# Fitting a minibinder to an archaeal zinc-binding protein

Let's begin with a proline. Its nonpolar ring sits in a helix of our target, a zinc-binding protein from a Thorarchaeota archaeon, and side chains of our 70-residue minibinder gather around it.

Here is the target: MSDAKKIVIPCSGIGKAFGTVAREATYQLTETSHSDEFRTMCLPLLVAGDQEAVSLVQNSHVYTIDGCPKKCATLCIERIGVKVTKEVMVPKVLAANTEHKPDSLRNIGDGGRLLAKDIVQIILGDGCDEYE

And here is the starting binder: QYYLYGEPITREQIIRRIRRRARNASPRAQRAIRRIIDYARREGAFHTLQELYGWLEDERFDAPLARYNQ

Predicted starting complex, target first:
Amino acid sequence: MSDAKKIVIPCSGIGKAFGTVAREATYQLTETSHSDEFRTMCLPLLVAGDQEAVSLVQNSHVYTIDGCPKKCATLCIERIGVKVTKEVMVPKVLAANTEHKPDSLRNIGDGGRLLAKDIVQIILGDGCDEYE
Amino acid sequence: QYYLYGEPITREQIIRRIRRRARNASPRAQRAIRRIIDYARREGAFHTLQELYGWLEDERFDAPLARYNQ
């Protein structure tokens, strides 16, 4: 694996539970299970054009987690000129794992935490160790 | 009509909440937050303010702003 960082960027759409799920998945990657491998970056900072944040993203392997079909995180990254390594659409993941439904917008419950774990596994499945 | 976690909120109300949370952030993070607010007002980007508030409220995500807290 190269020295380039892996950056996971959630677009959290605060009015819906999927945004909270996206942030939870990001937490699991960057603060709990793979903190030596993944970092994150605040999407609002990129949208605002912060030069240091844009440069970091442009030199990284980027993974996006979008909560709706508008794909705000993915489109923002593409507008910067970066090809997204993996894009994850939370509603599609939920459709494949319907029992992992979040409880509410803010308190996603056990279902939402399992949905976040599903997302983490999708992102990690891009690795060389996906086969046994 | 815009919502924050299911509650109605205006652009100015969410900006006030963001500013309150930013008081304890590092000077660098405060400058970044001001730039985001200015952008959002200029461009009418209310969604950007919602996302920023979510990051600030979820204290588990201090790491995305750690560069701006120091």

Every structure, and every verdict on whether binding rises, falls or holds, is computed rather than measured.

That proline is the target's Pro44, met by binder helices 2 and 3. An early binder loop reaches the target's Ile14, while helix 4 lies against its Tyr27 and Thr40. Each round swaps binder residues in the running best.

## Round 1

We change leucine 4 to lysine, glycine 6 to tyrosine and alanine 32 to leucine. Computationally, this binder compares unfavorably with the start. In helix 2, Leu32 gains contact with the target's Leu45, but binder loop positions 4 and 5 stop resting on its Ile14, which may outweigh the gain.

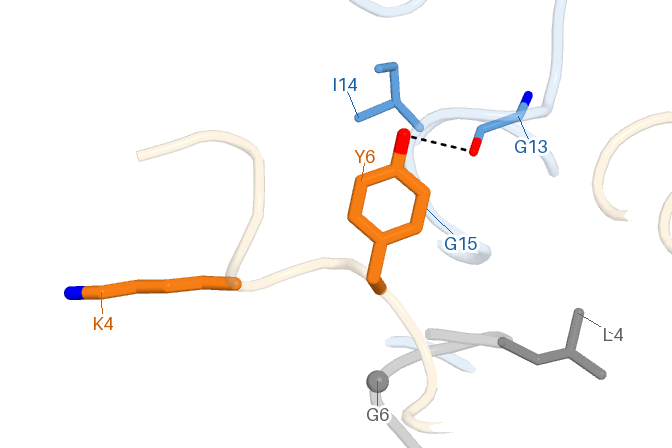
Glycine 6 to tyrosine and leucine 4 to lysine, old binder overlaid on the new pose, with old side chains gray, new ones orange and target Gly13, Ile14 and Gly15 blue. Each close-up shows one of several predicted models, with close polar atoms joined by dashes; a bond that most other predictions lack is treated as absent in the text.

## Round 2

With tryptophan 55 to methionine, glutamate 57 to tyrosine and arginine 60 to phenylalanine, predicted affinity falls sharply. In helix 3, Trp55 originally lies against the target's Pro10, Thr40, Cys42 and Pro44, while the charged residues pair with its Arg106 and Glu24. The variant has no reliable pose, and we cannot apportion blame.

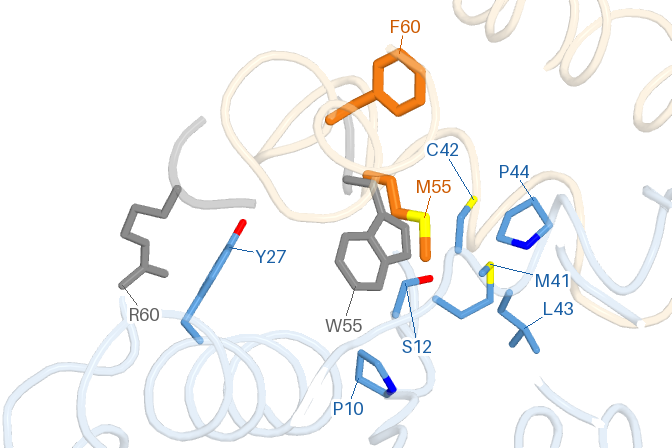
Tryptophan 55 to methionine and arginine 60 to phenylalanine, with target Pro10, Tyr27 and Cys42.

## Round 3

Now take threonine 48 to methionine, glutamate 51 to valine and leucine 52 to tyrosine. The predicted outcome is essentially unchanged affinity. These helix 3 positions still touch the target's Pro44, with Met48 adding its Leu43 and Val47, and Tyr52 its Cys42. Extra contact need not pay, and we keep the start.

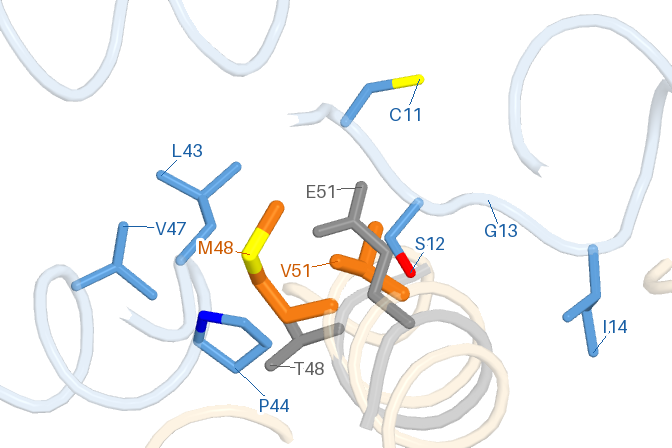
Glutamate 51 to valine and threonine 48 to methionine, around target Pro44 and Val47.

## Round 4

According to the prediction, the arginine 67 to histidine variant binds much like the running best. This helix 4 position trades glancing contact with the target's Met41 and Leu56 for a seat on its Thr40. We leave the swap behind.

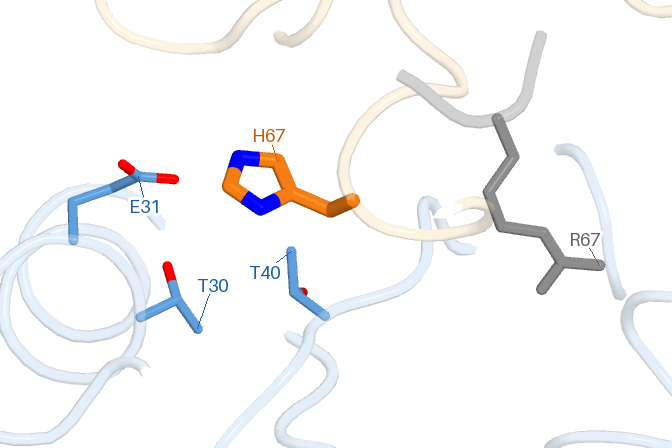
Arginine 67 to histidine, old binder overlaid on the new pose, near target Thr30, Glu31 and Thr40.

## Round 5

Per the model, arginine 60 to tyrosine probably impairs recognition. From helix 4, the arginine pairs with the target's Glu24 and leans on its Tyr27. Losing the positive charge may matter, but the tyrosine variant cannot be placed with confidence.

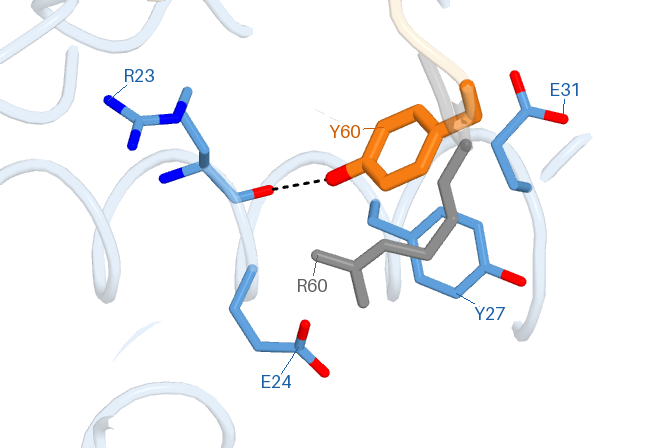
Arginine 60 to tyrosine, beside target Glu24 and Tyr27.

## Round 6

Next come tyrosine 39 to leucine, glutamate 57 to aspartate and phenylalanine 61 to leucine. Computed binding compares very unfavorably, with no dependable pose. We have removed aromatic rings that cover the target's Val47 and Ala48 from helix 2, and its Arg23, Thr26 and Tyr27 from helix 4. Perhaps leucines cannot fill those spaces.

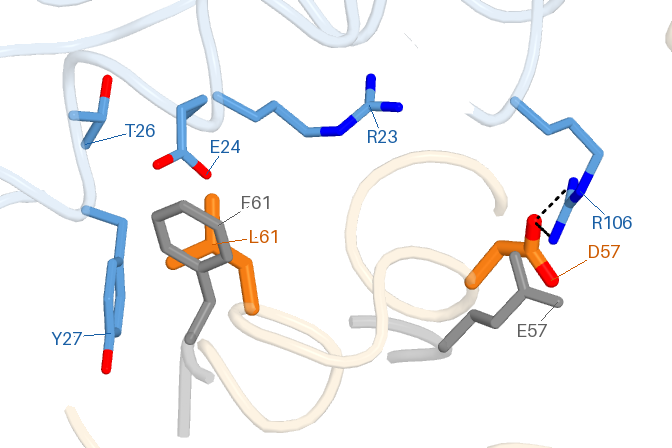
Phenylalanine 61 to leucine and glutamate 57 to aspartate, with target Arg23, Tyr27 and Arg106.

## Round 7

After glutamate 51 to asparagine, predicted affinity holds. The binder's Asn51 stays on the target's Pro44 and adds backbone-mediated hydrogen bonds with its Ser12 and Gly13. Those may merely replace bonds to water, and the swap is not kept.

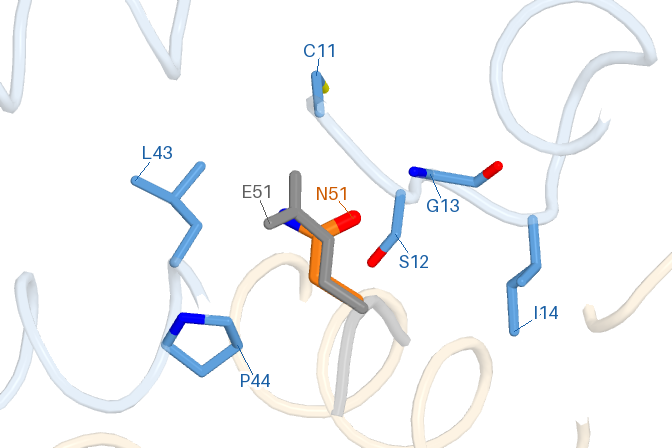
Glutamate 51 to asparagine, by target Ser12, Gly13 and Pro44.

## Round 8

Here is glutamate 57 to aspartate alone, and the prediction is no real change in affinity. The shorter acid still reaches the target's Arg106, which points suspicion in round 6 toward the lost rings. The start remains our running best.

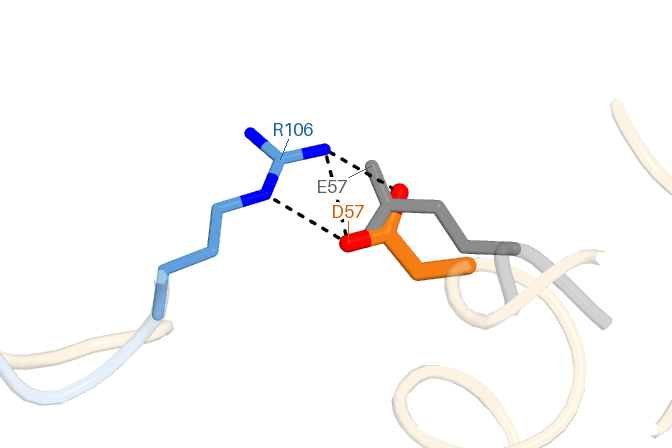
Glutamate 57 to aspartate, opposite target Arg106.

## Round 9

We combine arginine 35 to leucine, threonine 48 to tyrosine and proline 64 to glutamine. This variant is predicted to bind far better, and becomes the running best.

In helix 2, Leu35 gives up a salt bridge with the target's Asp50 to nestle against that residue and Ala48. The binder's Tyr48 extends across target Pro44 to Val47. In helix 4, Gln64 stays on target Thr40 and hydrogen-bonds to its Thr30. Fuller coverage of a nonpolar patch is a plausible reason, though no single swap can take the credit.

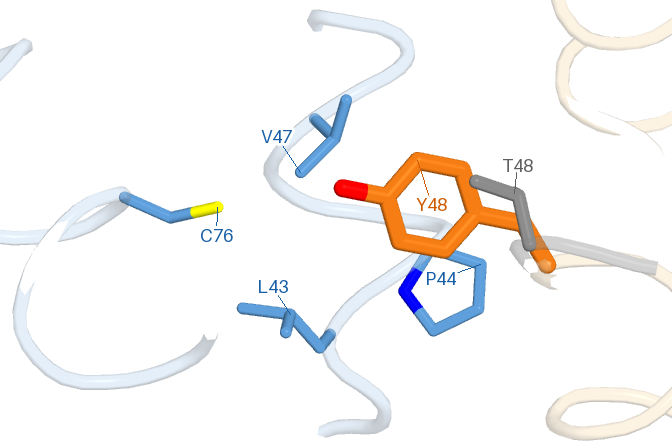
Threonine 48 to tyrosine, with target Leu43, Pro44, Val47 and Cys76.

## Round 10

Now we try tyrosine 39 to phenylalanine, glutamate 51 to glutamine and leucine 65 to glutamate. Per the model, recognition probably suffers greatly. The binder's Phe39 preserves its packing, but Gln51 lacks the hydrogen bond that Glu51 now makes to the target's Ser12 backbone. Binder Glu65 also brings a possibly unwelcome charge near the target's Leu45.

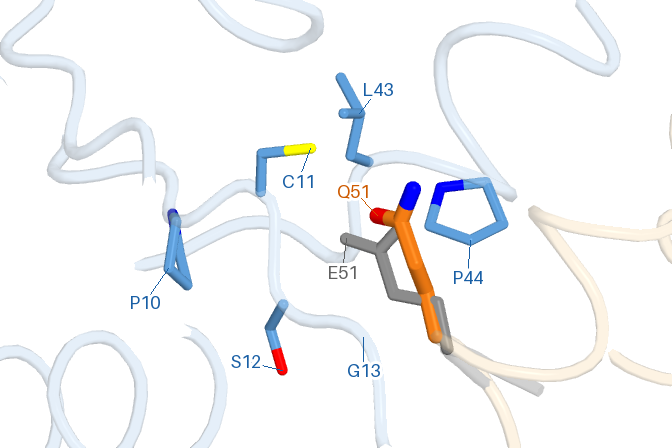
Glutamate 51 to glutamine, near target Cys11, Ser12 and Pro44.

## Round 11

Computationally, the binder carrying phenylalanine 61 to proline fares far worse. In the running best, the aromatic ring rests on the target's Cys42, whereas proline finds no lasting contact. Lacking a backbone amide hydrogen, it may also distort helix 4.

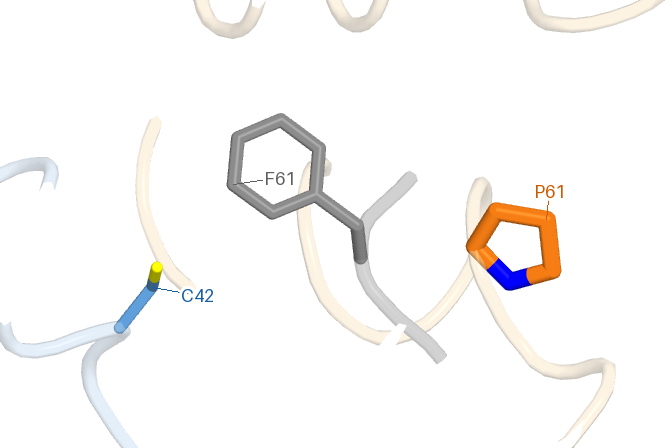
Phenylalanine 61 to proline, beside target Cys42.

## Round 12

With tyrosine 48 to valine, glutamine 50 to phenylalanine and glutamate 51 to asparagine, modelled affinity decreases. Binder position 50 stays on the target's Ile14, but Val48 falls short of its Val47, and Asn51 loses its Cys11 and Ser12. Shorter reach from helix 3 may be the trouble.

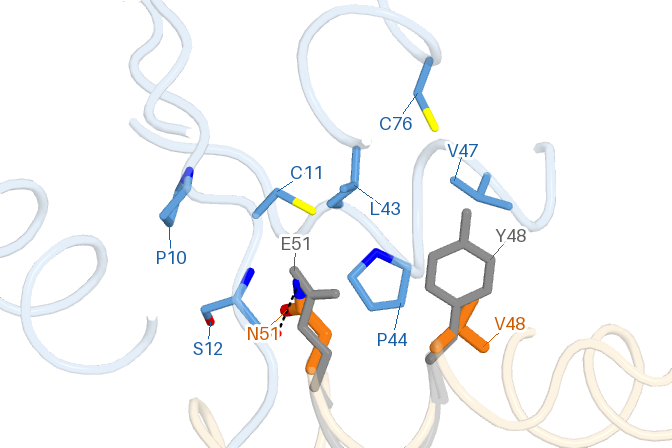
Glutamate 51 to asparagine and tyrosine 48 to valine, with target Ser12, Pro44 and Val47.

## Round 13

Consider alanine 32 to methionine, glutamine 50 to threonine and glutamine 64 to tyrosine. The predicted outcome is a large loss of affinity. All the new side chains touch the target, with Tyr64 bonding to its Cys42 backbone instead of Thr30. But the binder's Arg67 loses hydrogen bonds to the target backbone at Ser35 and Phe38, so helix 4 may have shifted.

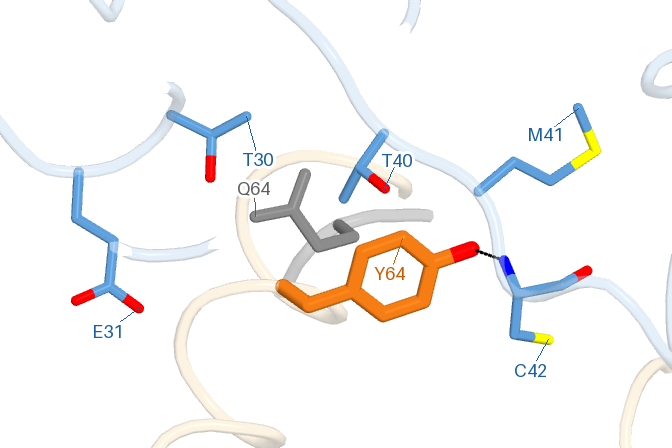
Glutamine 64 to tyrosine, among target Thr30, Thr40, Met41 and Cys42.

## Round 14

The tyrosine 53 to alanine variant is predicted to bind far worse, and its placement is uncertain. This helix 3 tyrosine only grazes the target's Ile14, so contacts don't explain the drop. It might support the binder's own fold.

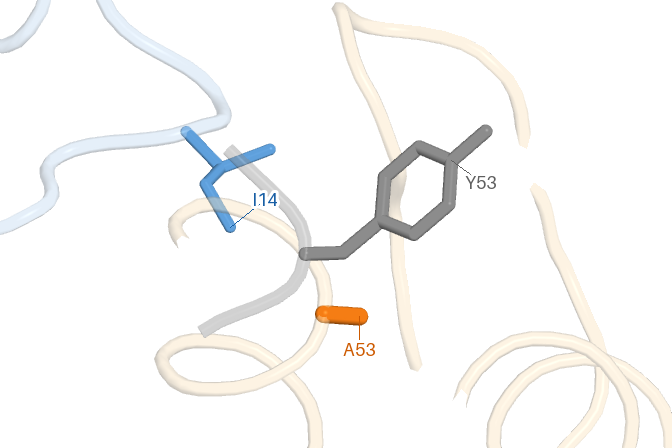
Tyrosine 53 to alanine, near target Ile14.

## Round 15

Per the model, tyrosine 68 to methionine probably enhances recognition, and we carry it forward. This helix 4 position keeps the target's Glu52, Ala53 and Leu56 while letting go of its Met41 and Leu45. A flexible chain may fit here more comfortably than a rigid ring. Meanwhile, the binder's Gln64 trades its bond to target Thr30 for contact with Met41.

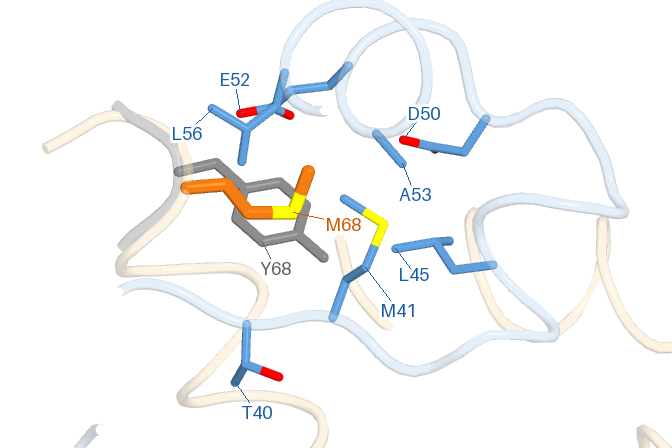
Tyrosine 68 to methionine, with target Glu52, Ala53 and Leu56.

## Round 16

We change tyrosine 48 to threonine, arginine 60 to lysine and glutamine 64 to arginine. Computed binding falls far below the running best. The binder's Thr48 gives up the target's Leu43 and Val47, and Lys60 leaves its Tyr27. Binder Arg64 engages the target's Tyr27 and Glu31, apparently without compensating.

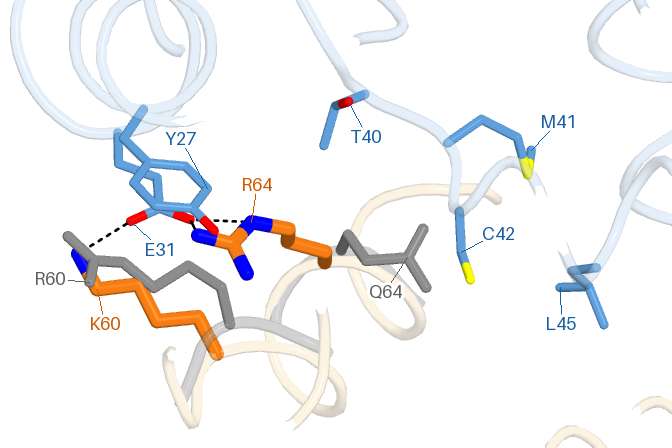
Glutamine 64 to arginine and arginine 60 to lysine, by target Tyr27, Glu31 and Thr40.

## Round 17

Following tyrosine 5 to glutamine, glutamine 50 to asparagine and tyrosine 53 to phenylalanine, expected affinity drops steeply. The original residues converge on the target's Ile14, with Tyr5 also touching its Leu105 and Arg106 and hydrogen-bonding to its Arg23. None of the replacements maintains contact, suggesting that this edge comes loose.

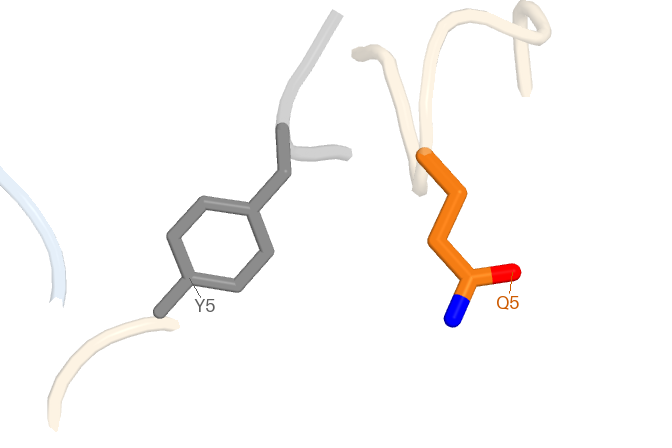
Tyrosine 5 to glutamine, old binder overlaid on the new pose, with no target residue near enough to draw.

## Round 18

Take glutamate 51 to tyrosine, glycine 54 to aspartate and tryptophan 55 to leucine. The prediction is a heavy loss of affinity, without a trustworthy pose. We remove the tryptophan's broad packing and add bulk where helix 3 faces the target's Ser12, Ile14 and Arg23. Either could be responsible.

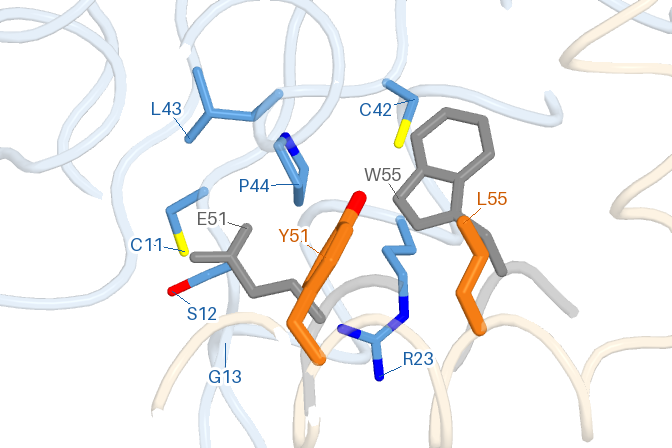
Glutamate 51 to tyrosine and tryptophan 55 to leucine, with target Ser12, Arg23 and Cys42.

## Round 19

According to the prediction, tryptophan 55 to valine alone makes binding far worse. In the running best, the indole spans the target's Pro10, Arg23, Tyr27, Thr40, Met41 and Cys42. Valine is presumably too small for that space, and no convincing pose emerges.

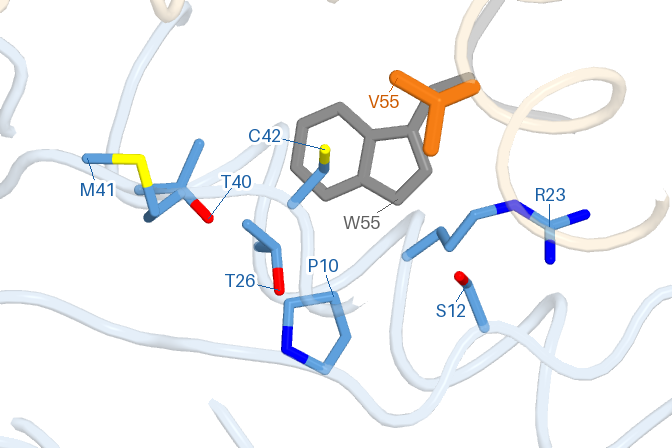
Tryptophan 55 to valine, among target Pro10, Arg23, Thr40 and Cys42.

## What this target wants

Our overall best comes from round 15 and is predicted to bind far better than the start, with a confidently modelled interface. It carries arginine 35 to leucine, threonine 48 to tyrosine, proline 64 to glutamine and tyrosine 68 to methionine.

Here is its sequence: QYYLYGEPITREQIIRRIRRRARNASPRAQRAIRLIIDYARREGAFHYLQELYGWLEDERFDAQLARMNQ

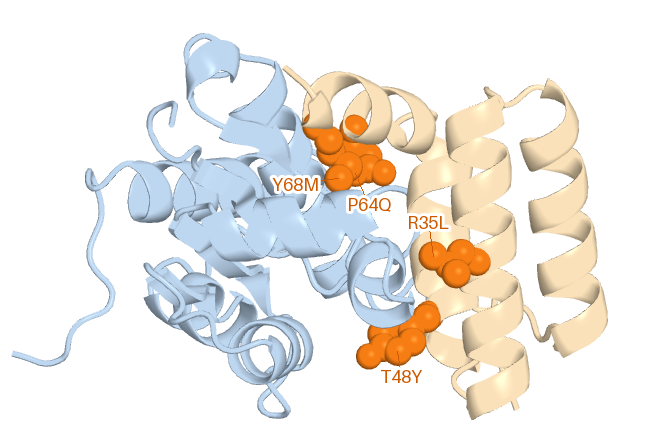
The whole final complex, target pale blue and binder pale orange, with side chains that differ from the start as orange spheres.

So what do the predictions favor? At the center, they favor the binder's large aromatics, Trp55 and Phe61, by the target's Cys42. Over the target helix running through Pro44 to Ala48, they favor broad, largely nonpolar cover from binder Leu35, Ile36, Tyr39 and Tyr48, though none is tested alone. Beside the target's Ala53 and Leu56, they prefer methionine to tyrosine at binder position 68.

Around that core, the favored binder keeps Tyr5 and Tyr53 by the target's Ile14, glutamine at 64, acids at 57 and 58 facing the target's arginines, and a positive Arg60 near its Glu31. The predictions argue against shrinking the binder's Trp55 or Tyr53, putting proline at 61 or tyrosine at 60, and loosening the early loop. They also caution us against assuming that more contact means tighter binding.